The starting design is a 119-residue nanobody that sits against a largely helical, glutamate-rich face of a ferritin-like domain-containing protein from Candidatus Epulonipiscium sp. All structures and changes in binding described here are computed, not measured.

Target: MQEQNIKLFQEAINEQYEAIKYYGDMKKQTKDSNNIAVIDQIQKDKMKHMNVLQEIYAFYKGIHHQPILQTERTYKKRFIEEVEESLFHEGKNLKFYQSIYFGSTYAPIRDRLHDLLLDLNQHTNWLTYMYAKEINR

Starting design: QVQLVESGGGLVQAGGSLRLSCAASGSVSSNNRMGWYRQAPGKQRELVAAIGPLGLITYADSVKGRFTISRDNAKNTVYLQMNSLKPGDTAVYYCNLNDFRFYRVTSYWGQGTQVTVSS

Predicted complex (target, then binder):
Amino acid sequence: MQEQNIKLFQEAINEQYEAIKYYGDMKKQTKDSNNIAVIDQIQKDKMKHMNVLQEIYAFYKGIHHQPILQTERTYKKRFIEEVEESLFHEGKNLKFYQSIYFGSTYAPIRDRLHDLLLDLNQHTNWLTYMYAKEINR
Amino acid sequence: QVQLVESGGGLVQAGGSLRLSCAASGSVSSNNRMGWYRQAPGKQRELVAAIGPLGLITYADSVKGRFTISRDNAKNTVYLQMNSLKPGDTAVYYCNLNDFRFYRVTSYWGQGTQVTVSS
Repeated sequence: MQEQNIKLFQEAINEQYEAIKYYGDMKKQTKDSNNIAVIDQIQKDKMKHMNVLQEIYAFYKGIHHQPILQTERTYKKRFIEEVEESLFHEGKNLKFYQSIYFGSTYAPIRDRLHDLLLDLNQHTNWLTYMYAKEINR
Repeated sequence: QVQLVESGGGLVQAGGSLRLSCAASGSVSSNNRMGWYRQAPGKQRELVAAIGPLGLITYADSVKGRFTISRDNAKNTVYLQMNSLKPGDTAVYYCNLNDFRFYRVTSYWGQGTQVTVSS
């Protein structure tokens, strides 16, 4: 495993840990049971993705990476503003995983990363629908 | 690094108008929320208006119908048109940019511009 690739997987694991905390906080900001269910499923998928990334990392390093959390405070926002923001977080996340996918030459790992990419695309679809519903309230 | 430069503040009579501008420079992405906050002496800083990357606009109730926020994405500049100004609008107005990065938000603030509304 090249040193550059190891750092990319460490960063990916850190970002998934951030995402898990992000969606955990986000679902507390709405009382709408349909929104909570969608956000909860996204959070569960992020946990699944983190486990996949840790398995890949451990395949090369023999140990799991200790995640690093870099949470910054922001001003309080309305829920619809959180939904708008999440779409752009997911857009960046999708591009980041795409770069890791293209850097992977071992087919079994690349196939797992492809499955992650499909999940991320679906999360964007769900958040877009949620945004459309919230803007029409 | 992002730098924010406000302009357009000043002294104005009640009922008058001012237009604030805030230009963002540096490593500015298209994935941000820009806005204006204000702080009067002895009070907490409060949101005045904000505009998100999809065009979602938020106004404080006290300024709705009088203030208009807009942005020019090509210039990374946000504007606040303030009409029908009242003495209660007197404050330091701060430009804010929230840059969205990997489930984190980095907040940048301008130095502020004074708006004084005389009766």

Numbering runs sequentially along each chain. The binder's CDR1 and CDR2 gather around target Glu81, Glu84 and Phe88, while CDR3 lays three aromatic side chains, Phe100, Phe102 and Tyr103, across the neighbouring helical surface.

The first variant carries G55D in CDR2, and its predicted binding is much weaker than the starting design's. Binder Gly55 only grazes target Glu84, and with aspartate there the complex cannot be modelled reliably. Repulsion between the acids, or the loss of glycine's backbone freedom, may be responsible.

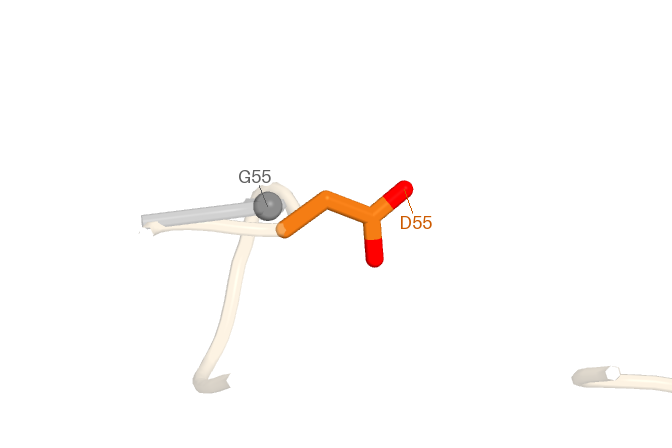
G55D overlaid on the earlier pose, with the old residue gray and the new orange; target residues, blue in close-ups, are too distant to appear. Here and below, any dashes link polar atoms that lie close in one sampled model; a bond that most other predictions lack is treated as absent in the text.

Y103H, in CDR3, gives a poorer predicted binder. The binder's tyrosine lies against target residues including Ala19, Tyr22 and His89, and hydrogen-bonds to Lys46, Glu90 and Asn93. The variant's pose is uncertain, but the shorter histidine probably cannot reach all these partners.

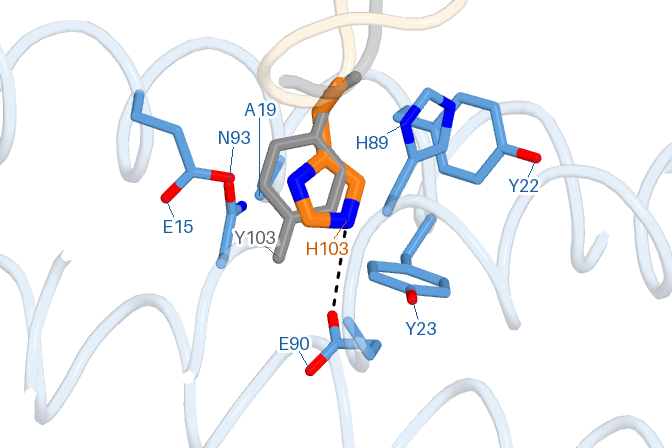
Y103H among target Ala19, Tyr22, His89, Glu90 and Asn93.

The CDR2 edit L54A is expected to reduce affinity. Binder Leu54 rests on target Glu84, Phe88 and Tyr131, and its backbone hydrogen-bonds to Glu84. Alanine presumably gives up much of that packing, although no dependable pose is available to confirm it.

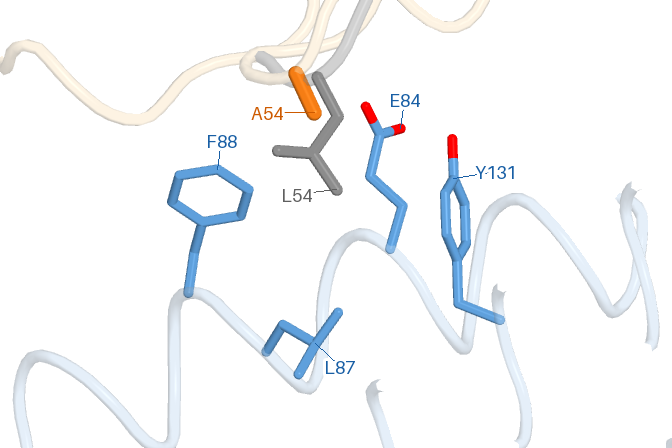
L54A beside target Glu84, Leu87, Phe88 and Tyr131.

With Y103L, predicted binding is much weaker, and the nanobody has no well-defined placement. Leucine is hydrophobic but lacks both the flat ring and the hydroxyl of binder Tyr103. This suggests that the site formed by target Lys46, Glu90 and Asn93 needs more than nonpolar bulk.

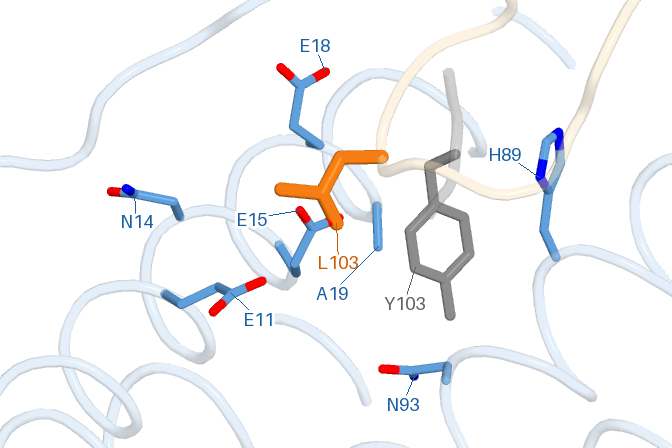
Y103L overlaid on the earlier pose, near target Glu15, Glu18, Ala19, His89 and Asn93.

The L54I variant is expected to be a much weaker binder. Its contacts cannot be assigned with confidence. Isoleucine matches leucine in size but branches nearer the backbone, so the fit against target Glu84 and Phe88 seems to depend on shape.

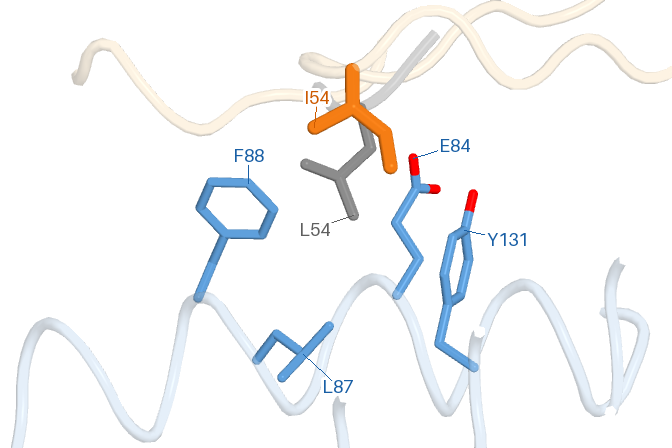
L54I overlaid on the earlier pose, with target Glu84, Leu87, Phe88 and Tyr131.

T58V, in CDR2, makes a far poorer predicted binder. Binder Thr58 hydrogen-bonds to target Arg78 and Glu81, and valine replaces its hydroxyl with a methyl group. No reliable pose emerges, but the similarity in shape points to the lost polar interactions as the likely cause.

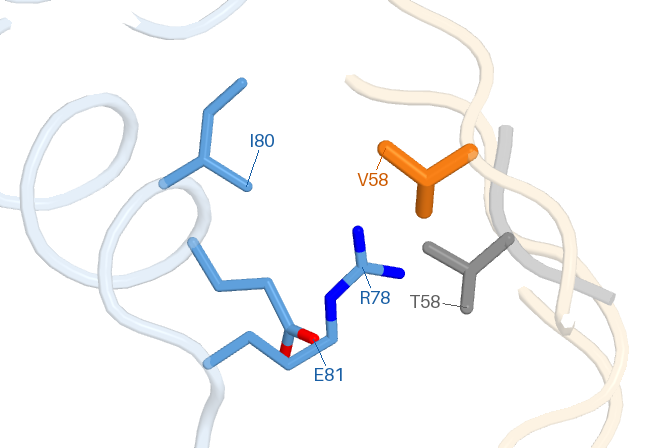
T58V next to target Arg78, Ile80 and Glu81.

S107N, in CDR3, leaves predicted binding about the same. Binder Ser107 brushes target Arg73 and Thr74, whereas asparagine settles against Thr74. Meanwhile binder Thr58 and Arg104 lose packing on target Arg78 and Gln70 respectively, perhaps cancelling the gain. The edit is not kept.

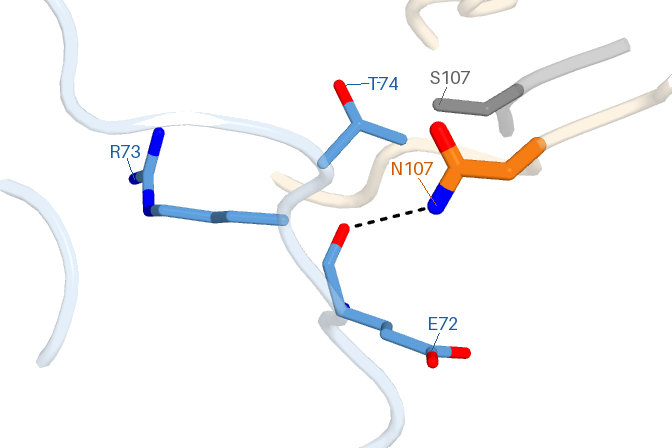
S107N alongside target Glu72, Arg73 and Thr74.

Expected affinity is essentially unchanged by F102G. Binder Phe102 covers target Glu15, Lys92 and Phe96, while glycine makes only glancing contact with target His89. Some contacts elsewhere also lapse, but binder Ser30 engages target Phe88 and Lys92, and binder Asn31 hydrogen-bonds to the backbone of target Glu85, which may compensate. The starting design remains the best design so far.

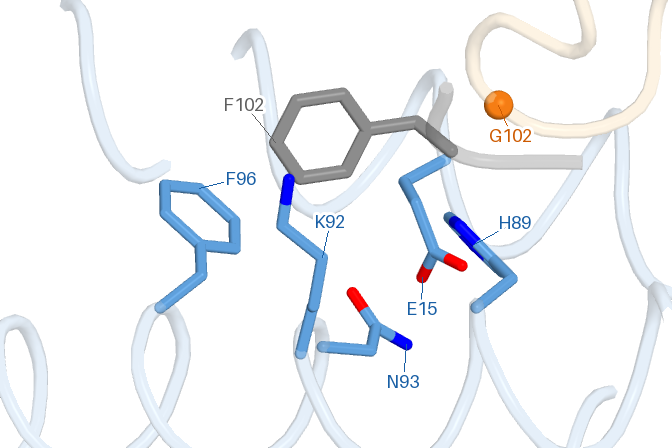
F102G with target Glu15, His89, Lys92, Asn93 and Phe96.

D99V, in CDR3, is expected to enhance affinity. Neither residue holds a steady contact with the target, so the effect is probably indirect, perhaps through loop shape or the removal of a charge near an acidic surface. Binder Pro53, Leu54 and Gly55 gain contacts with target Glu85, Leu87 and Glu84 respectively. Binder Arg33 loses its hold on target Glu81 and Glu84, and Leu54 leaves target Tyr131. This variant becomes the best design so far.

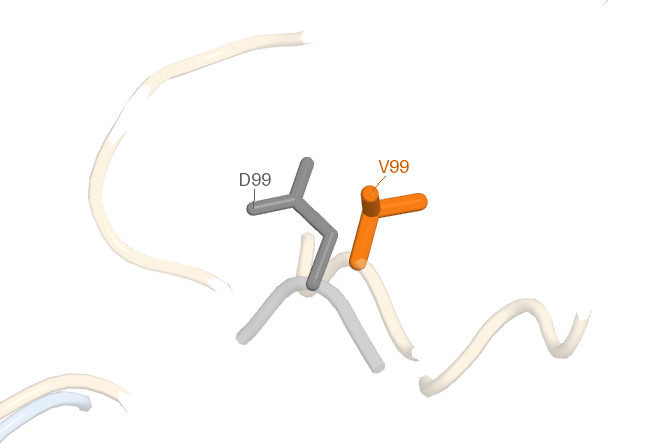
D99V, with no target residue near enough to be drawn.

When L54Y is added to that design, predicted binding is far weaker. Binder Leu54 now fits against target Glu84, Leu87 and Phe88, where a larger, stiffer tyrosine may not find room. The variant cannot be placed with any certainty.

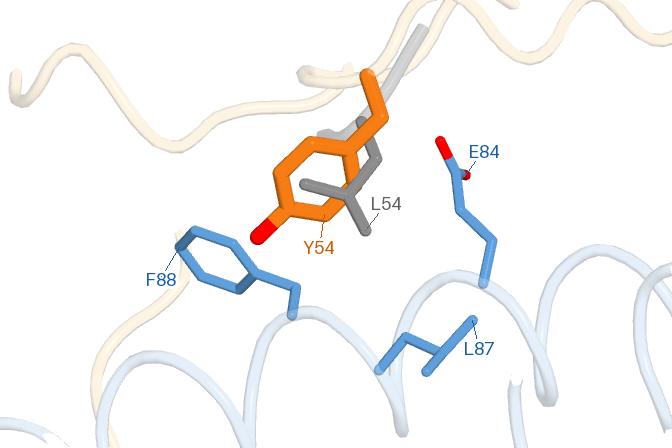
L54Y overlaid on the earlier pose, beside target Glu84, Leu87 and Phe88.

S107E yields a better predicted binder than D99V alone. Serine lightly touches target Arg73 and Tyr75, and glutamate adds only a similarly faint contact with Thr74, so direct packing hardly explains the gain. A negative charge may suit this target loop, which also carries Lys76, Lys77 and Arg78. Among the shifts elsewhere, binder Arg33 meets target Lys77 and binder Tyr103 loses target Glu15. The edit is carried forward with D99V.

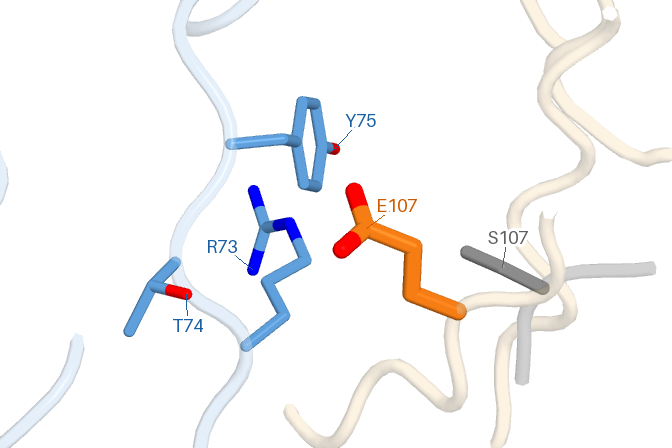
S107E near target Arg73, Thr74 and Tyr75.

At the same position, E107H is expected to reduce affinity. Histidine lies against target Tyr75, which glutamate only skims, but hydrogen bonds from binder Tyr37 and Tyr59 to target Lys76 and Arg78 disappear, even as binder Thr58 regains Arg78. Taken with serine and asparagine, this suggests that charge matters more here than closer packing. Glu107 stays.

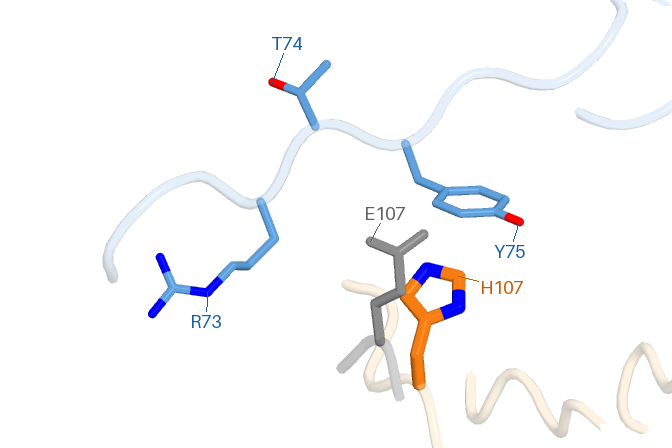
E107H near target Arg73, Thr74 and Tyr75.

The P53N variant is expected to be a much weaker binder than the best design so far. Binder Pro53 presses on target Glu84 and Phe88, and its ring probably also braces CDR2. The polar, more flexible asparagine may serve neither role, and it gives no trustworthy pose.

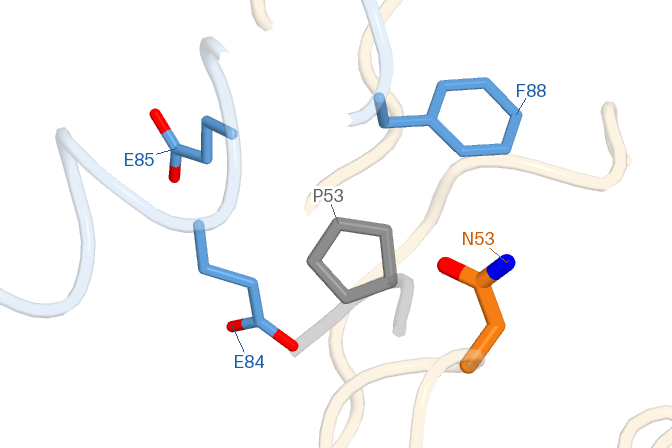
P53N with target Glu84, Glu85 and Phe88.

R33L, in CDR1, is expected to reduce affinity sharply. In the best design so far, binder Arg33 lies along target Lys77 and forms a salt bridge with target Glu81. The variant's placement is unresolved, but leucine's inability to pair with that acid is a plausible explanation.

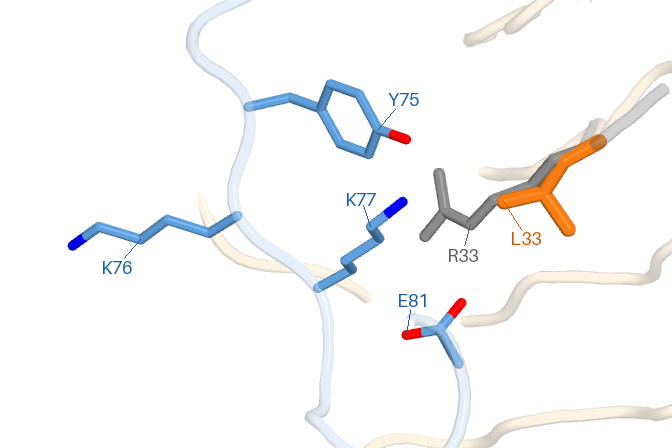
R33L overlaid on the earlier pose, with target Tyr75, Lys76, Lys77 and Glu81.

L54Y, now in the presence of binder Glu107, again gives a far poorer predicted binder. It replaces the same leucine packing on target Glu84, Leu87 and Phe88 and yields no convincing complex, consistent with a local misfit in both backgrounds.

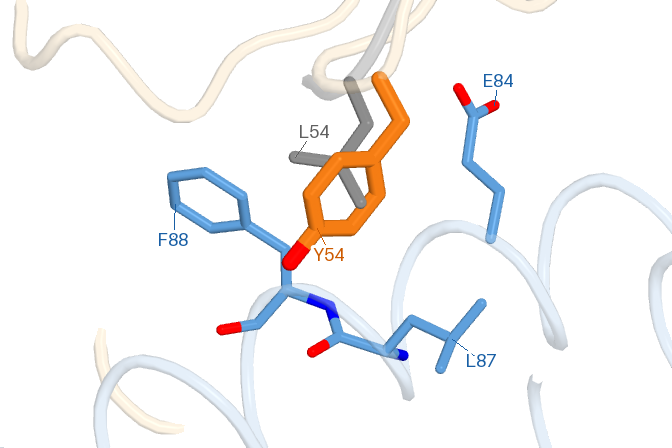
L54Y beside target Glu84, Leu87 and Phe88.

With F100Y in CDR3, predicted binding is stronger. Both rings rest on target Glu85, Phe88 and His89, and the new hydroxyl has no evident hydrogen-bond partner on the target. The benefit may come from a small adjustment of the loop: binder Phe102 moves from target Asn93 to Lys92, and binder Tyr103 trades target Tyr22 for packing and a backbone hydrogen bond with Glu15. The edit is kept.

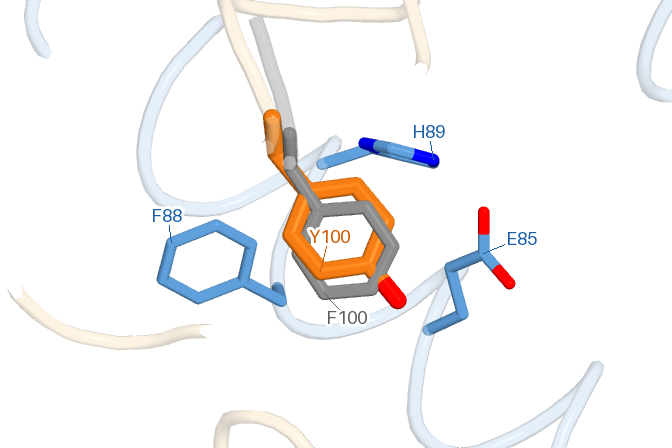
F100Y against target Glu85, Phe88 and His89.

The best design overall combines D99V, F100Y and S107E, and its predicted binding is much stronger than that of the starting design. In its confidently modelled interface, binder Glu107 lies against target Thr74 and Tyr75 and hydrogen-bonds to the Tyr75 backbone. The binder's framework residues Tyr37, Arg45, Leu47, Asp61 and Trp109 engage the same target loop.

Final design: QVQLVESGGGLVQAGGSLRLSCAASGSVSSNNRMGWYRQAPGKQRELVAAIGPLGLITYADSVKGRFTISRDNAKNTVYLQMNSLKPGDTAVYYCNLNVYRFYRVTEYWGQGTQVTVSS

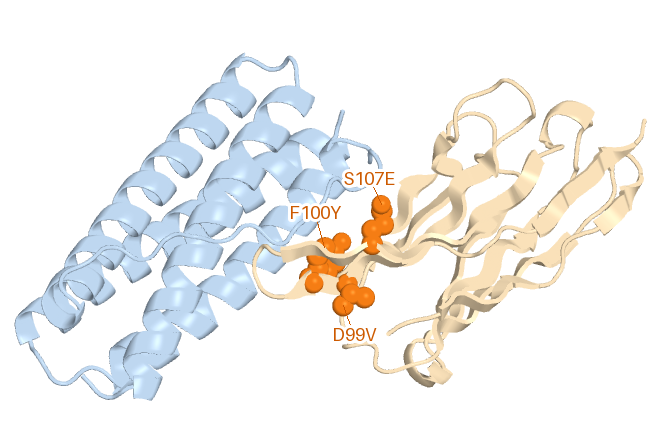
The final complex, with the target pale blue, the binder pale orange and side chains that differ from the start as orange spheres.

Against this target, the predictions favor a binder anchored by Tyr103, whose ring and hydroxyl suit the site around target His89, Glu90 and Asn93, and by a closely fitted CDR2 with Pro53, Leu54 and Gly55 near target Glu84 and Phe88. They also favor polar partners for target Glu81, namely arginine at binder position 33 and threonine at 58. Around this core, the binder does better with valine than aspartate at 99, with tyrosine than phenylalanine at 100, and with glutamate at 107 beside the basic loop, while the ring at 102 appears dispensable in the starting design. The changes to avoid, on these predictions, are shrinking, rebranching or enlarging Leu54, replacing Tyr103 with histidine or leucine, putting asparagine at 53 or aspartate at 55, and making position 33 or 58 nonpolar.